Scientist: How does a small protein grip a surface where hydrophobic patches lie among charged side chains and exposed backbone? The target is an amino acid ABC transporter substrate-binding protein from Aeromonas.

Its sequence is: MRGFTIEVLEAVMAQIPCQLTYVERPWKRVLQGVKLGEIDIAMEAFINEERAVYGIFSDAYNPGETGLWLIKDIGTQGQGNSLASWLGQGQRLGVTRGYFYGDELITLLARHSHQVSAVPRESQNYHKLLLGRIDGFLGDRLATHQGLIDAGLGQKVVMADQPVARLPTFFMFSKRSVSPALVTRVNLALAQLRQSGQYGRIWQRYTQTP

The starting minibinder, 74 residues long, is: MSDEDGHPDRRQGFIALMLAIVEDDPEKAEEELRQIVKDGYEKSIVISMLKRINKDDPERAERYIELYEELLKE

Modelled complex:
Amino acid sequence: MRGFTIEVLEAVMAQIPCQLTYVERPWKRVLQGVKLGEIDIAMEAFINEERAVYGIFSDAYNPGETGLWLIKDIGTQGQGNSLASWLGQGQRLGVTRGYFYGDELITLLARHSHQVSAVPRESQNYHKLLLGRIDGFLGDRLATHQGLIDAGLGQKVVMADQPVARLPTFFMFSKRSVSPALVTRVNLALAQLRQSGQYGRIWQRYTQTP
Amino acid sequence: MSDEDGHPDRRQGFIALMLAIVEDDPEKAEEELRQIVKDGYEKSIVISMLKRINKDDPERAERYIELYEELLKE
């Protein structure tokens, strides 16, 4: 198992008599495969009207939290600052060039574009932050946490207490190859994982610094 | 293999596009739109985002939507 999504899917499907086989393809090919019934499940999918024509979505399994990542300060004072307020203070924000942070954030970032700088890879924002070239950067709670650990920075850079955006993601099942009844069972199993505390234990594995 | 190379729907390129548009760099903005077309994002998502980036400038939104639609025909 190699990540939060895979652990959740395997825990859910352990309650259902199905065998999982994983394939790796470009996202466009994954969506086409779901449309044609050649791929049963796409992971990490947003819902939209076009996909709803050919896909059945689970309940949200990943809250899709985007955070503001900051230098860990000794004696840091708690502040309930919104991203809008933080930018209004003149802070310099790093973002990653190829990322989508959601509808509300794109408008806010456009209005503060003088304060926003983009890099091609998220890890460049880690270094810009440590060098004082930016005051914070946007990153996914799960992916950025892991990226910081991999870079040896898990103790130096922390996410602000509150996420700045939520873009939930879903399992999307092919209407051609998967029955609605299976998706109903998936949703029941996901609810049981949440209620039993197993979902919370999986979440902690991917959000807590060892 | 696992689909764990990041969040696939989050790799839509809209931040770079937004910065190029609002900083009035049309060559860079076209470059970013061409990449979005190559990456195969759904048309409705791209059009919605162009409107969002240009919420305060509907004429600019229309120009970039027209450009995007032209690039789709290539």

Colleague: It has to cover those patches while giving partners to the polar groups it buries. All structures and binding effects here are computed, with no experimental test. Each variant is compared with the parent, the best design so far.

Scientist: What about A to G at position 16 and L to M at position 19, in the binder's first helix?

Colleague: Predicted binding is stronger, and this becomes the parent. A16 rests against target R97, which G16 only grazes. L19 meets target S113 and V116, while M19 keeps V116, and binder I53 gains contact with target I106. Flexible methionine may fit better, but neither substitution is isolated here.

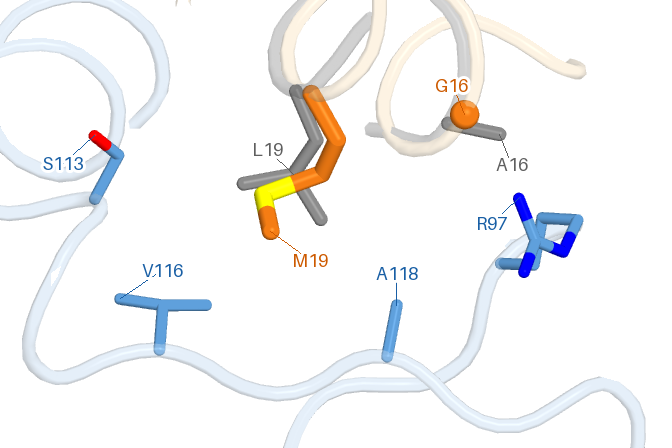
L to M at position 19 and A to G at position 16, with old side chains gray, new ones orange, and target R97, S113, V116 and A118 blue. In every panel, a dashed line is a polar contact in that particular model; the text counts only contacts that most of the models share.

Scientist: And M to L at position 19, with E to R at position 32 in the second helix?

Colleague: That ranks far lower. L19 loses target V116 and only skims S113 and A118, while R32 gives up the salt bridge to target R97. Either loss could contribute.

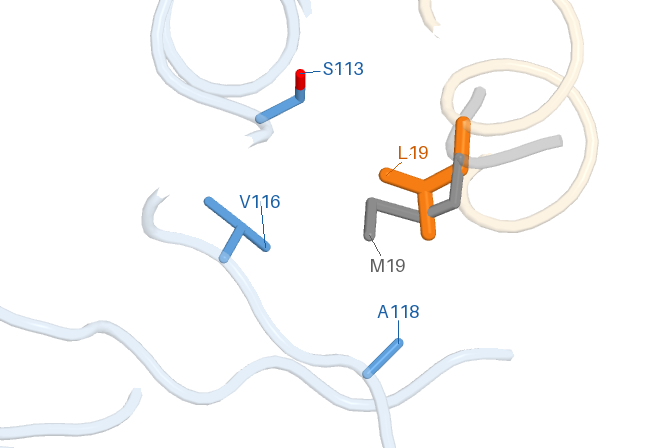
M to L at position 19, beside target S113, V116 and A118.

Scientist: What does I to Y at position 53, in the third helix, do?

Colleague: It is predicted to impair binding greatly. Both residues touch target I106, but with tyrosine, binder M49 loses I106, and binder R52 and K55 lose contacts with target T107. The bulky ring probably displaces its neighbors.

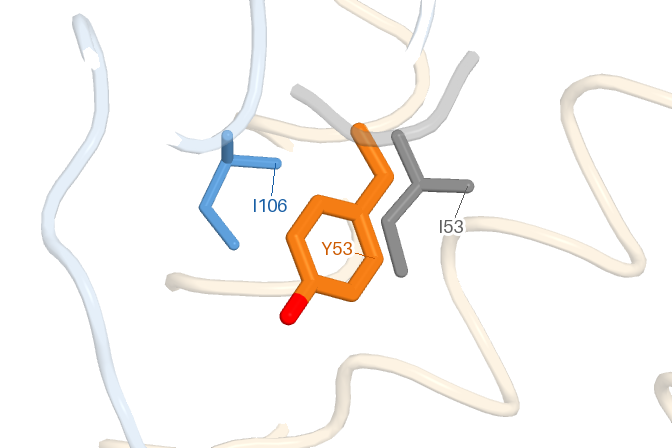
I to Y at position 53, beside target I106.

Scientist: And M to R at position 1, the binder's N-terminus?

Colleague: It scores below the parent. M1 has no stable contact, whereas R1 forms a salt bridge with target D40. That gain doesn't explain the result.

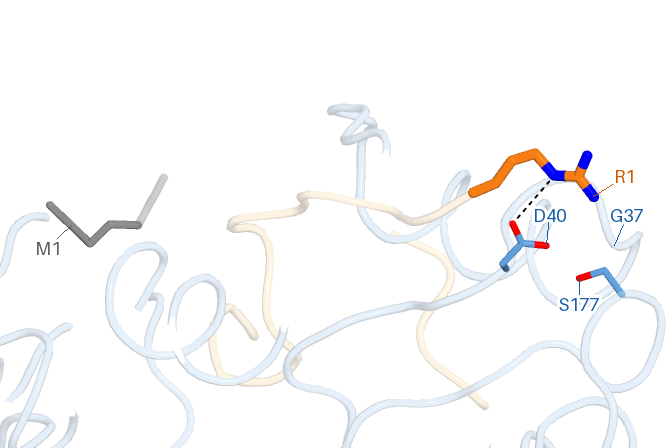
M to R at position 1, near target G37, D40 and S177, with the old binder overlaid on the new pose.

Scientist: How about M to I at position 19?

Colleague: Predicted binding is weaker. Packing against target V116 gives way to a glancing contact with A118. Isoleucine branches near the backbone and may lack methionine's reach.

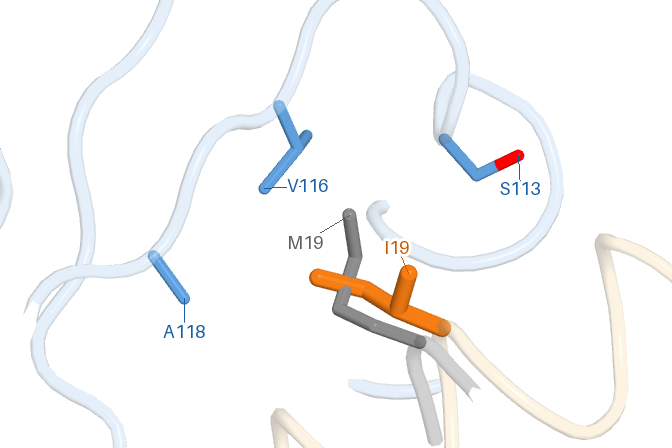
M to I at position 19, beside target S113, V116 and A118.

Scientist: Suppose M to R at position 1 comes with G to A at position 16?

Colleague: The pair ranks lower. R1, like M1, finds no lasting partner here, and A16 restores packing against target R97. Since R1 alone also ranks lower, alanine's share is unclear.

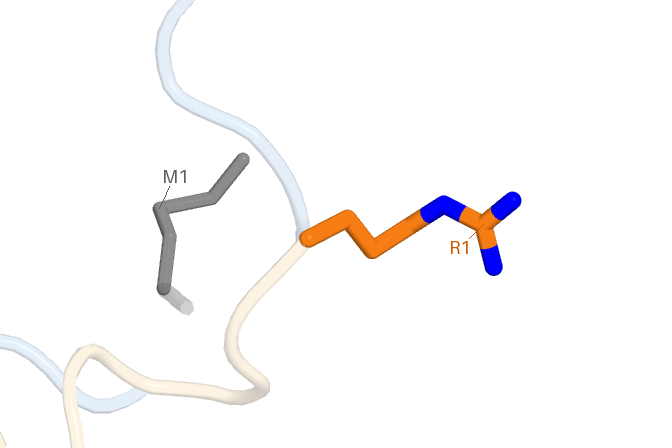
M to R at position 1, with the old binder overlaid on the new pose and no target residue close enough to draw.

Scientist: What about K to E at position 38 and I to V at position 45, in the second and third helices?

Colleague: Together they are predicted to improve binding, and both carry forward. K38 has no steady partner, while E38 brushes target K28, so the charge reversal may suit that lysine. V45, like I45, only grazes target N48, and binder E42 loses its hydrogen bond to N48. These contacts don't settle which substitution helps.

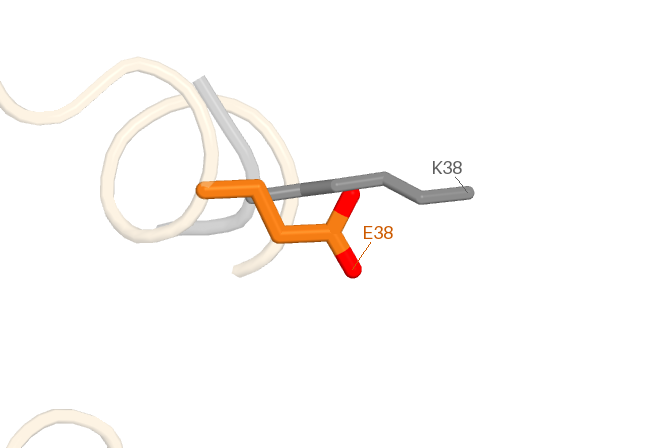
K to E at position 38, with no target residue close enough to draw.

Scientist: And R to G at position 11, in the binder's opening loop?

Colleague: It scores above the parent and replaces it. R11 lies against target Y99 and hydrogen-bonds to it, whereas G11 just brushes G98. However, binder R10 gains a hydrogen bond to target T66, binder I15 meets target V95, and binder K43 gains a backbone hydrogen bond to target E50. Glycine's flexibility may let the binder seat better.

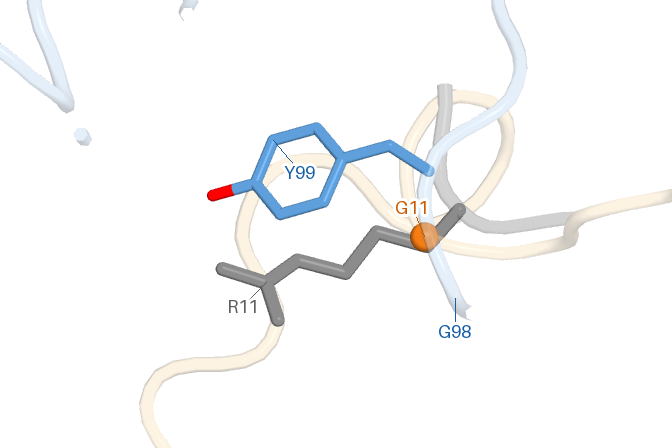
R to G at position 11, beside target G98 and Y99.

Scientist: What happens with I to S at position 15, in the first helix?

Colleague: Predicted binding is far weaker. I15 nestles against target V95, R97 and Y101; with serine, the binder cannot be placed reliably. A small polar side chain probably leaves this largely hydrophobic pocket unfilled.

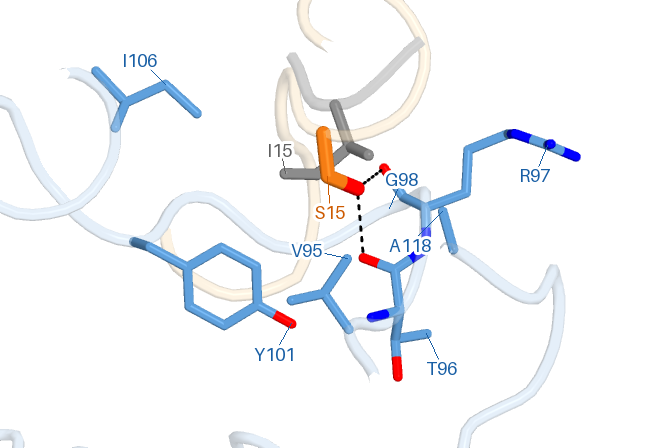
I to S at position 15, among target residues including V95, R97 and Y101.

Scientist: Take F to W at position 14 and E to D at position 42, both in loops.

Colleague: That variant ranks much lower. W14 retains phenylalanine's contact with target F100, but D42 loses glutamate's packing against target N48 and E50 and its salt bridge to R51. Aspartate may be too short, though the larger ring could also contribute.

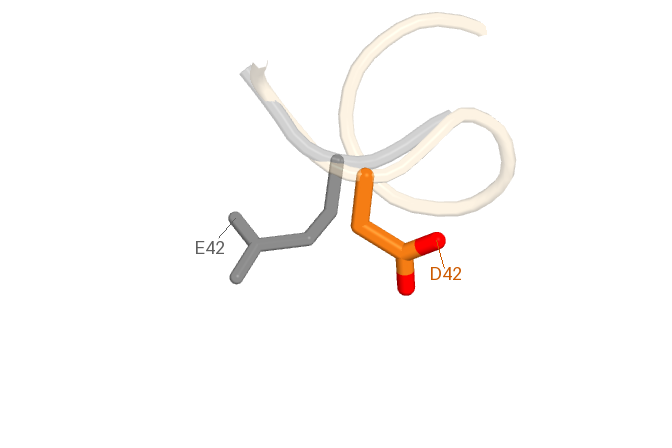
E to D at position 42, with the old binder overlaid on the new pose and no target residue within drawing range.

Scientist: And R to N at position 10, in the opening loop?

Colleague: Predicted binding is about unchanged, so the parent stays. R10 hydrogen-bonds to target G64, T66 and F100 and forms a salt bridge with D140; N10 holds none of these. New contacts from binder M19 to target S117, and binder E42 to target N48 and R51, might compensate.

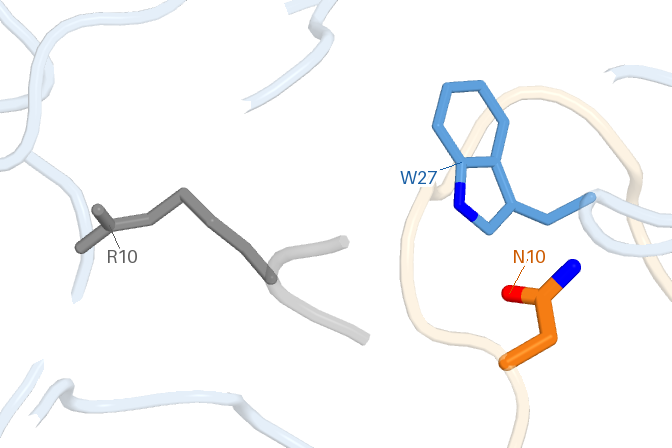
R to N at position 10, near target W27, with the old binder overlaid on the new pose.

Scientist: What of E to D at position 32, with R to Y at position 52 in the third helix?

Colleague: It scores far below the parent. D32 still pairs with target R97, and Y52 keeps arginine's contacts with target D103 and T107, adding a hydrogen bond to D103. Those contacts don't explain the drop. Elsewhere, binder E42, K43 and S44 lose contacts along target N48 to E50, suggesting a shifted fit.

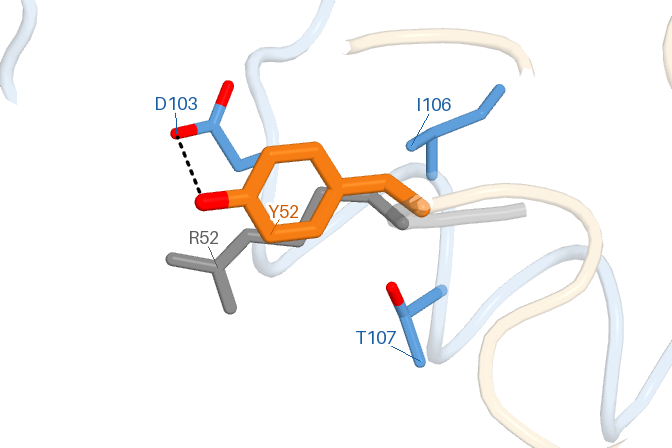
R to Y at position 52, beside target D103, I106 and T107.

Scientist: And E to R at position 32 alone?

Colleague: Predicted binding is much weaker. The salt bridge to target R97 becomes an encounter between positive charges, and binder K43 and S44 lose contacts around target E49 and E50. Losing the attraction probably matters, and could also account for the earlier variant carrying R32.

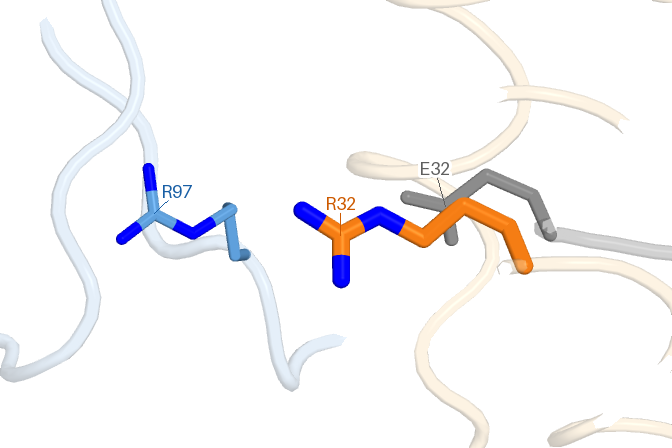
E to R at position 32, beside target R97.

Scientist: How about M to R at position 18, in the first helix, with D to P at loop position 56?

Colleague: They are predicted to impair binding severely, leaving no trustworthy bound arrangement. M18 covers target I106, L109 and A110, and D56 pairs with target R111. Burying a charge, removing a salt bridge or stiffening the backbone could each be responsible.

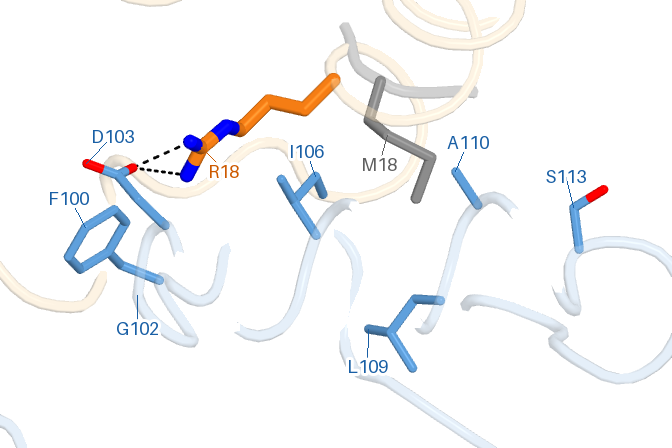
M to R at position 18, among target residues including I106, L109 and A110.

Scientist: And H to Y at position 7, in the opening loop, with D to N at position 39 in the second helix?

Colleague: This ranks lower. Y7 loses histidine's packing against target E44, while N39, like D39, hardly reaches target K28. Binder K43 and S44 also lose contacts. Neither substitution can be singled out.

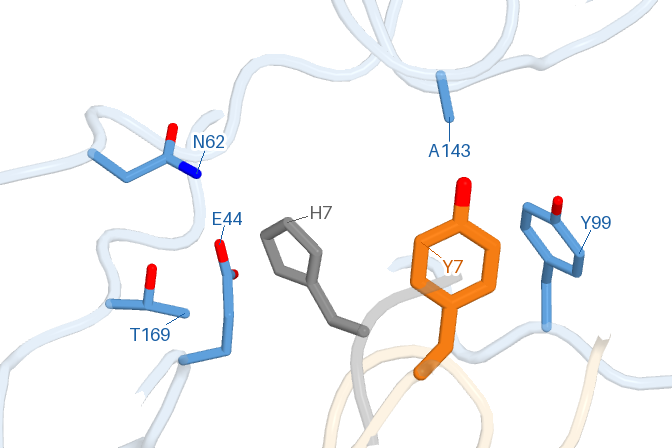
H to Y at position 7, near target residues including E44, Y99 and T169.

Scientist: Which design ranks highest overall?

Colleague: The one carrying G11, G16, M19, E38 and V45. Its predicted binding is far stronger than the starting design's, and its interface is modeled with confidence.

Its sequence is: MSDEDGHPDRGQGFIGLMMAIVEDDPEKAEEELRQIVEDGYEKSVVISMLKRINKDDPERAERYIELYEELLKE

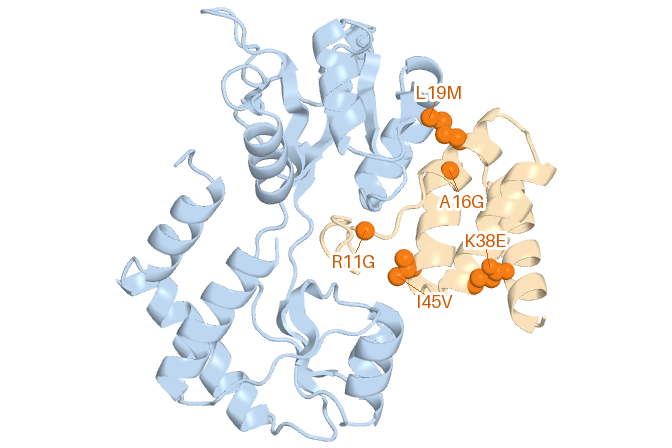
The final complex, with the target pale blue, the binder pale orange, and side chains that differ from the start as orange spheres.

Scientist: So what does this target want from a binder?

Colleague: The predictions favor a hydrophobic center: binder I15 against target V95 and Y101, unbranched M19 reaching target V116, and M18, M49 and I53 around target I106. Acidic binder residues surround it, with E32 facing target R97, D9 and E42 facing target R51, and D56 facing target R111, though only E32 is changed on its own. Glycine is favored at binder position 11, while R10 appears replaceable by asparagine despite its contacts.

On the binder, the predictions argue against a small polar residue at 15, isoleucine at 19, a bulky ring at 53, and positive charge at 32, opposite the target's arginine.